# Reshaping a helical minibinder against an ABM domain

The target was an ABM domain-containing protein from Campylobacterota, and the sequence used may represent just one domain of it.

Target sequence: MVYCIAEFKAKKGKEDELFNILKALETSTHEENGCIQYKVMRKIESPFAEGEHYGIVFNEIWESKEIFETHCQMPYIVQFFQQQCLDKSGLVEKWNVNLFE

Starting binder, 75 residues: RESIPRLVAKLIMLAGRARDGDPRAQEAYFEKFEEFRSRVLSDPELSKPDGPLRESLRIKAAVVEELRAMQAAAQ

Modelled complex:
């Protein structure tokens, strides 16, 4: 099993819209072979948190690293990243994808 | 060696760190982008006008120009 934390920081004023777009990815992703968990979450206030945060996180669980990599290559995943993260008209300011075991 | 979908995914993830100013991620992006560009443009099926890889190429080329402008400004 591998665990993924995918962090997204929305451009100013765009967090709600970005969250809804990310939420819409859950349905198709849950049907992917080897997807155990795929859940978008928003940061809430924490008395123990310090420093900058991105605000939105996907908390993901996959059966293997290869299955996770297959997910990253899915057309609708690539399309999201190109339109929202790479394109300057997109809603994402910063993103970071980390894998854990 | 790497598949086109895998190159695309790698470029996406490198772009995030490269935009944060990581020089190693920037150089890796340039190298992987040139490999991606070369493979797409050398294959007529991959380089079809209005195809998804042409759009992918355009978007990723704009990132190259952005990163080079960042490097020039830092000198």

The site combined a helical stretch of the target, running from Glu69 to Leu86, with strand residues Trp95 and Val97. It offered a hydrophobic patch, including Val78 and Phe81, bordered by polar side chains such as Gln73 and Gln82. The binder met it with helices 1 and 3.

Every structure here was computed, and every gain, loss or tie was a calculated estimate rather than a measurement. Each step made replacements in the incumbent, the best binder up to that point, and was compared with it.

## Step 1: Positions 29 and 62

With phenylalanine in place of Tyr29 and glycine in place of Ala62, the design came out ahead in the prediction and became the incumbent. Neither position, in helices 2 and 3 respectively, touched the target consistently before or after. The contacts therefore did not explain the gain.

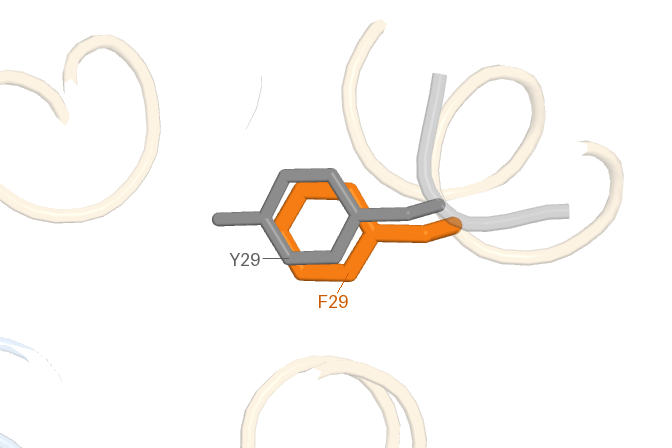
Phenylalanine in place of Tyr29, with no target residue near enough to draw; close-ups show old side chains gray, new ones orange and target residues blue. Here and below, any dashes link polar atoms that lie close in one sampled model; some don't hold up in repeat predictions, and the text doesn't count them.

## Step 2: Positions 4 and 56

Leucine in place of Ile4 and arginine in place of Ser56 scored far below the incumbent. No reliable binding arrangement emerged. Ile4, in helix 1, had made no lasting contact, whereas Ser56, in helix 3, had hydrogen-bonded to the target's Gln82, making it the likelier suspect.

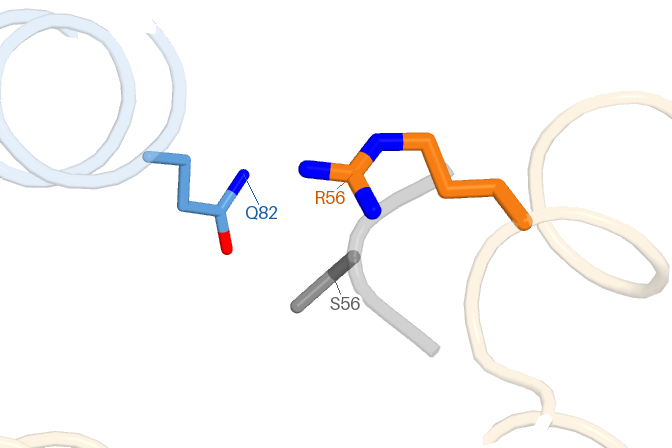
Arginine in place of Ser56 near target Gln82, overlaid on the earlier pose.

## Step 3: Position 56

With arginine in place of Ser56 alone, predicted affinity was far lower. The model again could not place the binder with confidence, so this replacement sufficed to do the damage. A long, charged side chain probably did not fit where serine's small hydroxyl had met the target's Gln82.

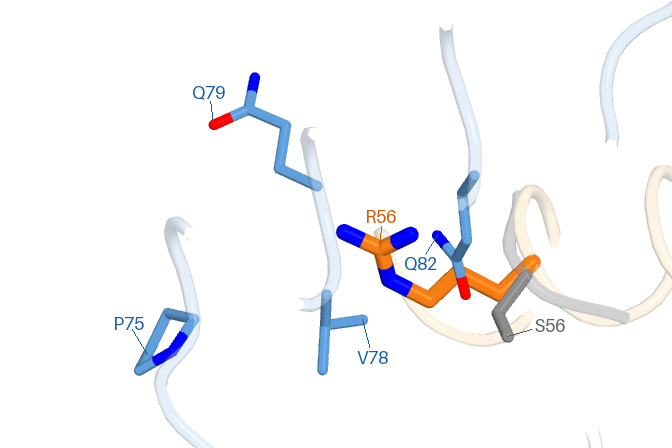
Arginine in place of Ser56, overlaid on the earlier pose beside target Pro75, Val78, Gln79 and Gln82.

## Step 4: Positions 17, 60 and 66

Alanine in place of Arg17, methionine in place of Lys60 and lysine in place of Glu66 came out far behind in the prediction. The binder's placement became uncertain. Lys60, in helix 3, had hydrogen-bonded to the target's Gln82 and rested against Leu86, while the other two had only grazed the target. Methionine could not replicate that bond, but no single replacement could be blamed.

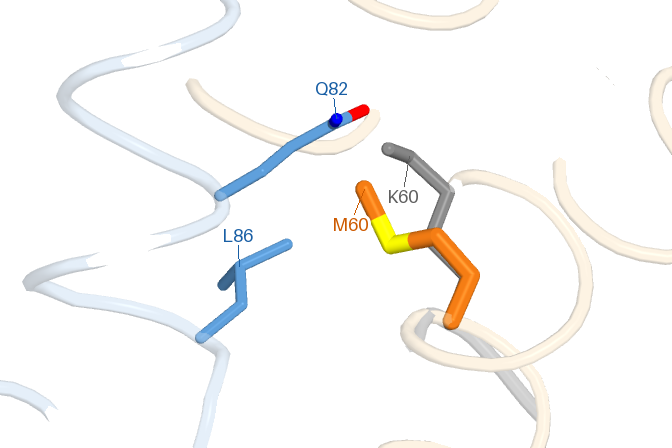
Methionine in place of Lys60, overlaid on the earlier pose beside target Gln82 and Leu86.

## Step 5: Positions 6, 15 and 17

Phenylalanine in place of Arg6, glutamine in place of Ala15 and lysine in place of Arg17 scored far lower. These helix 1 replacements left no trustworthy model of the complex. Phenylalanine could not supply Arg6's salt bridge to the target's Glu69, and glutamine added polar bulk where Ala15 had nestled against the target's Trp95. Either could have mattered.

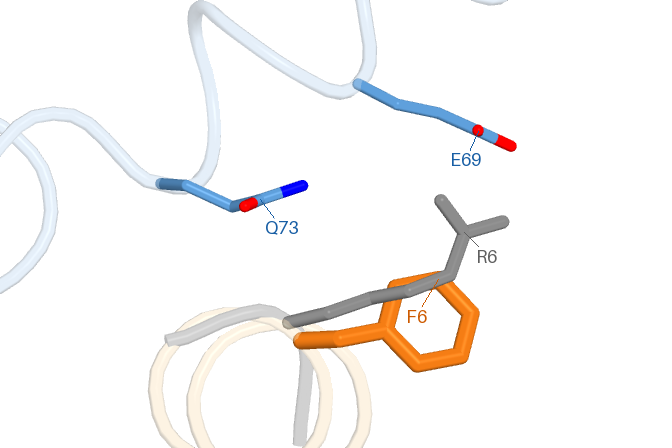
Phenylalanine in place of Arg6, overlaid on the earlier pose beside target Glu69 and Gln73.

## Step 6: Positions 17, 19 and 59

Given tyrosine in place of Arg17, phenylalanine in place of Arg19 and glutamine in place of Ile59, the binder had far lower predicted affinity. Its position on the target was unresolved. Arg19, in helix 1, had donated hydrogen bonds to the target backbone at Cys85 and Leu86, which a phenyl ring cannot do. Ile59, in helix 3, had lain against the target's Gln82 and Leu86, so lost hydrophobic packing may also have contributed.

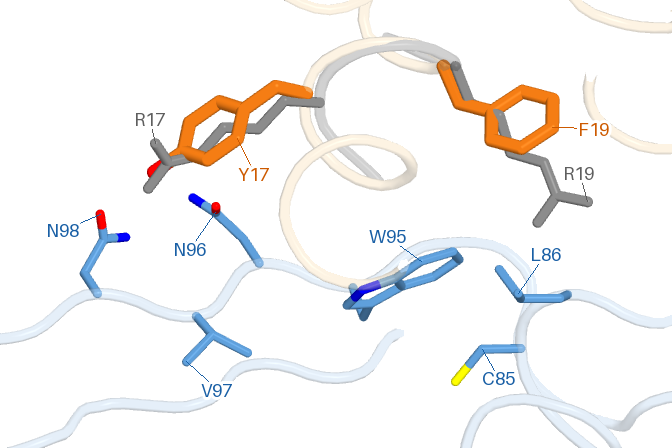
Tyrosine and phenylalanine in place of Arg17 and Arg19, overlaid on the earlier pose near target Cys85, Leu86 and Trp95 to Asn98.

## Step 7: Position 12

Leucine in place of Ile12 scored far below the incumbent. This helix 1 position kept its packing against the target's Val78 and Phe81, and added contact with Leu86 and a backbone hydrogen bond to Trp95. Those additions did not explain the loss. The patch may have been sensitive to shape, since leucine branches farther from the backbone than isoleucine.

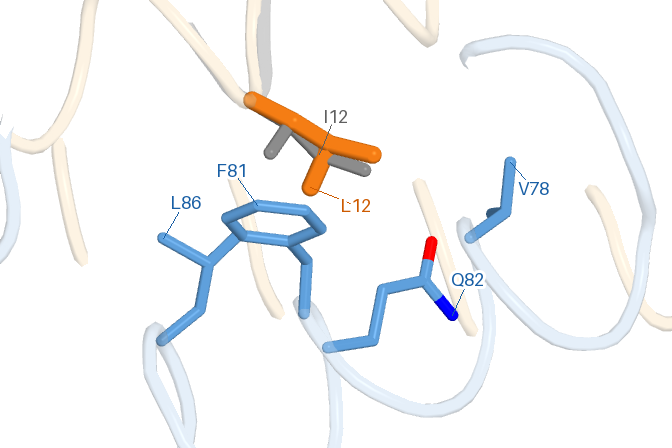
Leucine in place of Ile12 among target Val78, Phe81, Gln82 and Leu86.

## Step 8: Position 12

Valine in place of Ile12 came out far behind in the prediction. It retained the target's Phe81 but no longer reached Val78. Valine shares isoleucine's branching but is one carbon smaller, so this step and the previous one suggested that both reach and shape mattered.

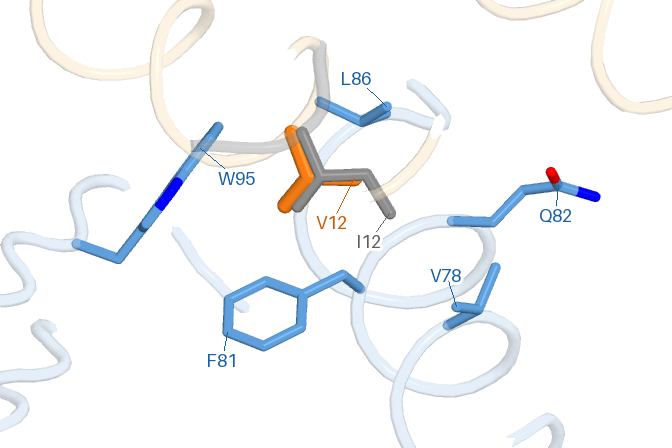
Valine in place of Ile12 among target Val78, Phe81, Gln82, Leu86 and Trp95.

## Step 9: Positions 16 and 56

Predicted affinity was far lower with proline in place of Gly16 and aspartate in place of Ser56. Proline pressed on the target's Trp95, which glycine had only brushed, and aspartate touched the target's Gln82 without serine's hydrogen bond. The binder's Ile12 gained a backbone bond to Trp95, while its Arg19 lost packing on Leu86. Proline may also have distorted helix 1, so the cause remained ambiguous.

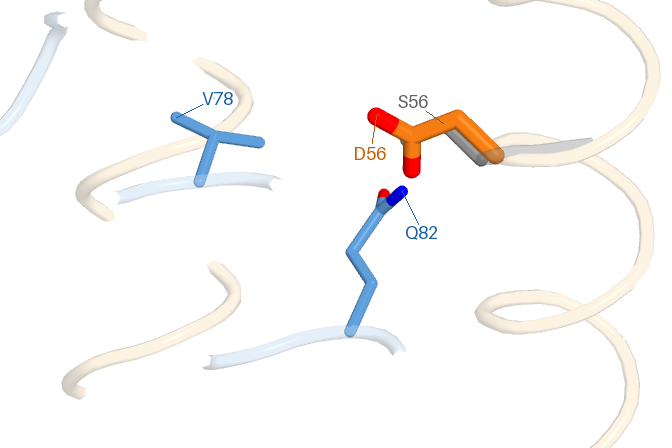
Aspartate in place of Ser56 beside target Val78 and Gln82.

## Step 10: Position 66

Methionine in place of Glu66 scored far lower. The complex could not be modelled confidently, although this helix 3 glutamate had only skimmed the target's Lys88. So slight a contact hardly explained the result; perhaps the negative charge helped orient or stabilize the binder.

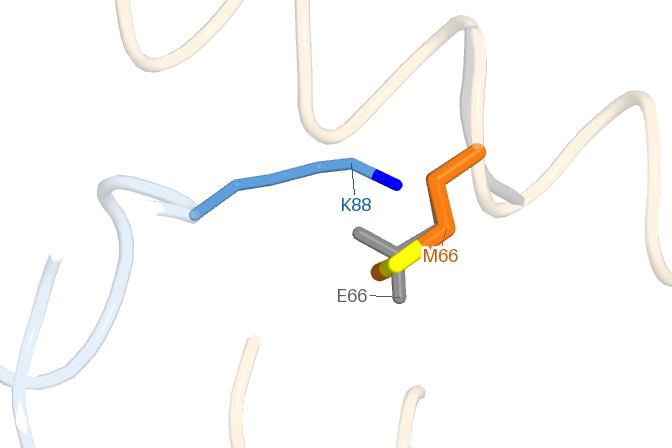
Methionine in place of Glu66, overlaid on the earlier pose near target Lys88.

## Step 11: Positions 13, 17 and 20

Glutamine in place of Met13, methionine in place of Arg17 and glycine in place of Asp20 left the design far behind in the prediction. No dependable pose was found. Of these helix 1 residues, only Met13 had packed firmly, against the target's Phe81 and Val97. A polar amide plausibly suited that greasy surface poorly, though glycine could also have loosened the helix.

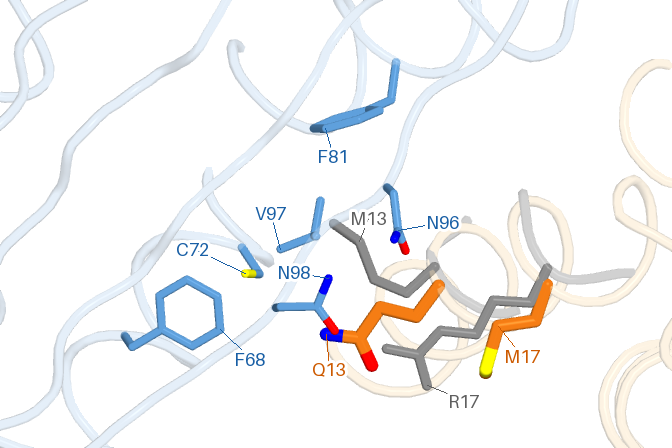
Glutamine and methionine in place of Met13 and Arg17, overlaid on the earlier pose near target Phe68, Cys72, Phe81 and Asn96 to Asn98.

## Step 12: Positions 5, 12 and 15

Alanine in place of Pro5, valine in place of Ile12 and arginine in place of Ala15 scored far below the incumbent. The docking was uncertain. Pro5 had only just reached the target's Gln73, and arginine may have crowded the target's Trp95. Valine had already been costly alone, so little could be learned about the other two.

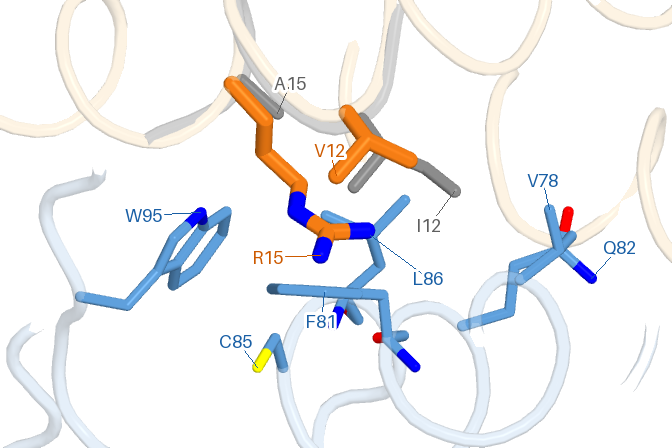
Valine and arginine in place of Ile12 and Ala15, overlaid on the earlier pose near target Val78, Phe81, Leu86 and Trp95.

## Step 13: Position 8

With isoleucine in place of Val8, predicted affinity was lower. Both side chains sat in helix 1 against the target's Val78. The extra carbon found no new partner, and the unchanged contact left the decline unexplained.

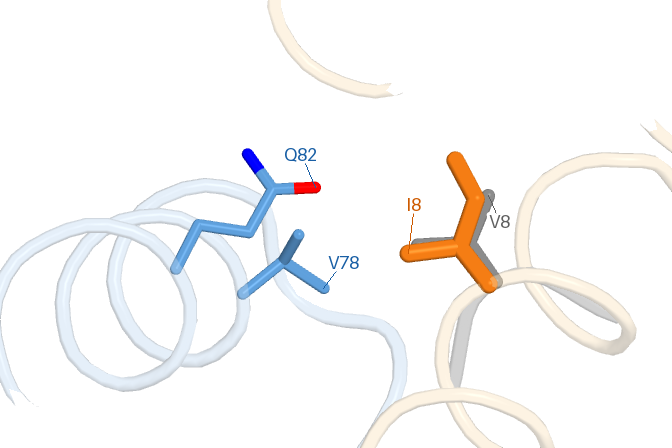
Isoleucine in place of Val8 beside target Val78 and Gln82.

## Step 14: Position 3

Proline in place of Ser3 scored above the incumbent and succeeded it. This loop position gave up a marginal contact with the target's Gln73, while the binder's Arg6 gained a backbone hydrogen bond to that residue. Proline restricts backbone motion and may have steadied the start of helix 1.

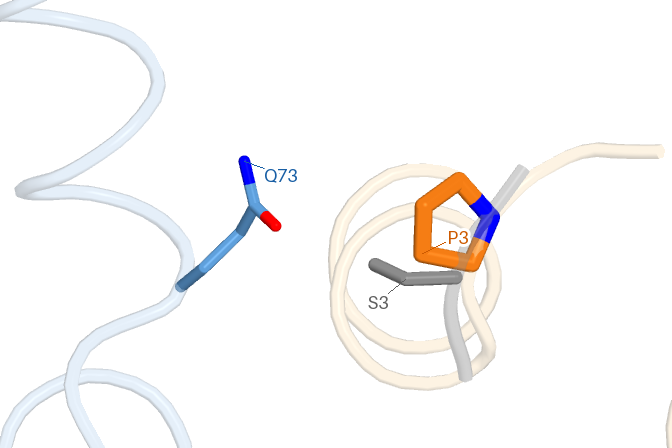
Proline in place of Ser3 near target Gln73.

## Step 15: Positions 20, 59 and 60

Asparagine in place of Asp20, valine in place of Ile59 and leucine in place of Lys60 came out ahead in the prediction, and all three were carried forward. Asn20 hydrogen-bonded to the target's Tyr54, which aspartate had merely grazed. Val59 kept the target's Gln82 and Leu86 and added Asp87. Leu60 stayed on Leu86 but gave up lysine's bond to Gln82, so that bond was evidently dispensable here.

Elsewhere, the binder's Arg58 gained a salt bridge to Asp87, Ala9 packed against Cys72, and Ile12 made a backbone bond to Trp95. Its Val8 and Arg19 lost packing on Val78 and Leu86, respectively. The interface seemed to have resettled, and the credit could not be divided among the replacements.

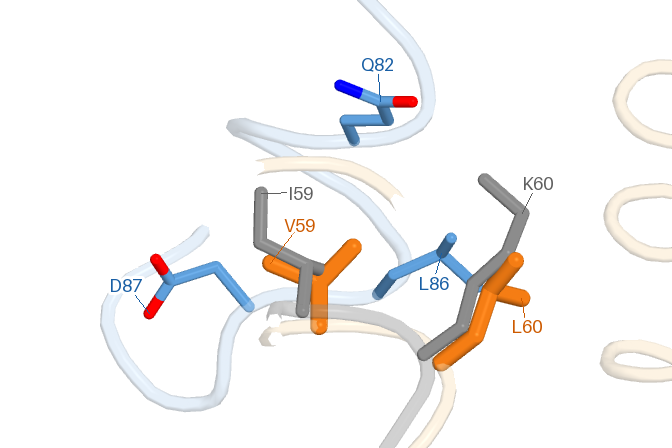
Valine and leucine in place of Ile59 and Lys60 beside target Gln82, Leu86 and Asp87.

## Step 16: Positions 47 and 50

Asparagine in place of Ser47 and glycine in place of Asp50 scored about level with the incumbent, which was retained. Neither loop position engaged the target before or after. The binder's Glu55 came near the like-charged target Asp87, and Val59 lost contact with that residue, without an evident net cost.

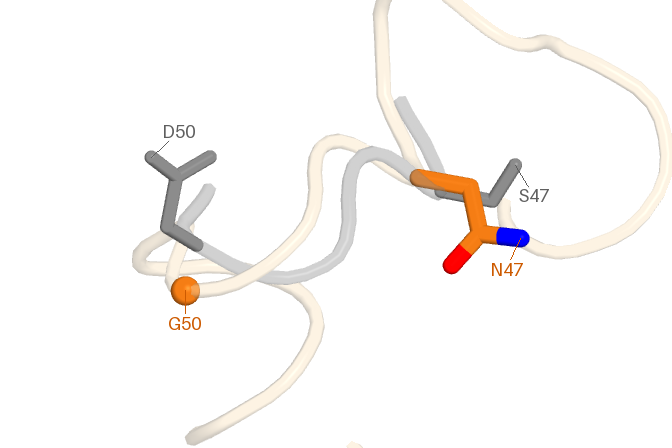
Asparagine and glycine in place of Ser47 and Asp50, with no target residue near enough to draw.

## Step 17: Positions 20 and 58

With glycine in place of Asn20 and lysine in place of Arg58, predicted affinity was far lower. The hydrogen bond to the target's Tyr54 and the salt bridge to its Asp87 both vanished. Lysine kept the charge, but perhaps lacked arginine's reach and hydrogen-bonding geometry. The binder also lost backbone bonds at Arg6 and Ile12 and Val59's contact with Asp87, while gaining packing at Pro5 and Arg19. Neither replacement was tested alone.

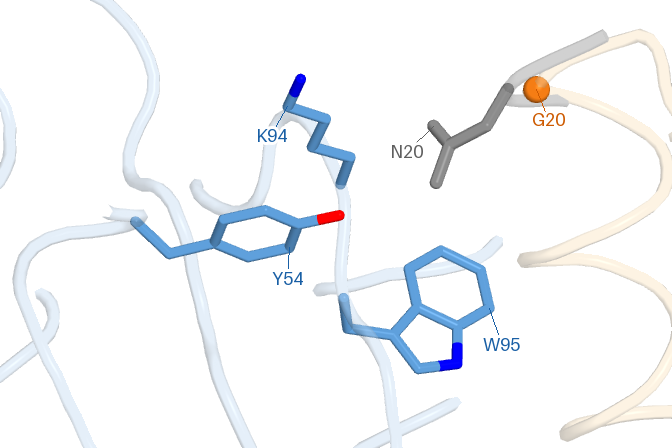
Glycine in place of Asn20 near target Tyr54, Lys94 and Trp95.

## Step 18: Positions 19 and 59

Glutamine in place of Arg19 and aspartate in place of Val59 came out behind in the prediction. Gln19 lost the bonds to the target backbone at Cys85 and Leu86 and scarcely reached Trp95. Asp59 kept only Leu86, and its charge may have repelled the target's Asp87. The binder's Arg58 salt bridge and Val63 packing on Leu86 also disappeared, so either replacement could have been responsible.

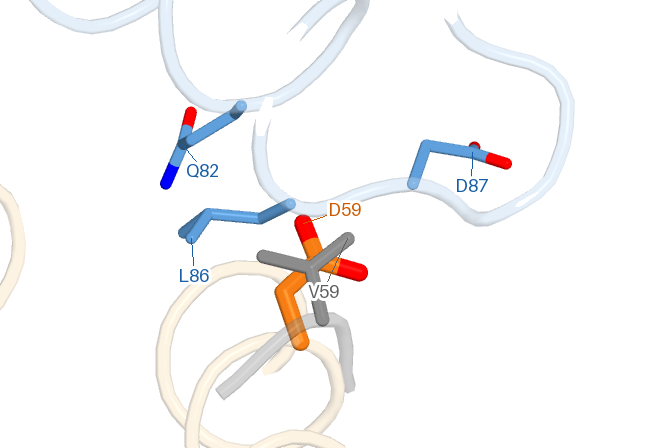
Aspartate in place of Val59 beside target Gln82, Leu86 and Asp87.

## The final design and what the target favored

The best design was the incumbent from step 15, carrying Pro3, Asn20, Phe29, Val59, Leu60 and Gly62. It scored far above the start in the prediction, with a confidently modelled interface.

Final binder: REPIPRLVAKLIMLAGRARNGDPRAQEAFFEKFEEFRSRVLSDPELSKPDGPLRESLRVLAGVVEELRAMQAAAQ

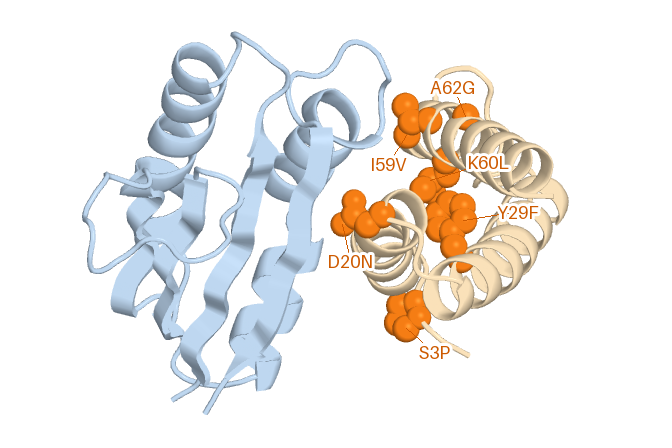
The whole final complex, target pale blue and binder pale orange, with side chains that differ from the start as orange spheres.

The predictions favored a closely fitted hydrophobic center: isoleucine at binder position 12 against the target's Val78 and Phe81, methionine at 13 against Phe81 and Val97, and small alanines at 9 and 15 against Cys72 and Trp95. Aliphatic side chains at 59, 60 and 63 covered the target's Leu86.

Around that center, they favored specific polar pairs: binder Arg6 with target Glu69, Arg19 with the Cys85 and Leu86 backbone, Asn20 with Tyr54, Ser56 with Gln82, and Arg58 with Asp87. Proline at 3 appeared to help indirectly.

The clearest things to avoid, each predicted to be harmful alone, were leucine or valine at 12, arginine at 56, methionine at 66 and, less severely, isoleucine at 8. Polar side chains at 13 or 59, bulk at 15 and loss of the interface arginines also looked unfavorable, though that evidence came only from combined replacements.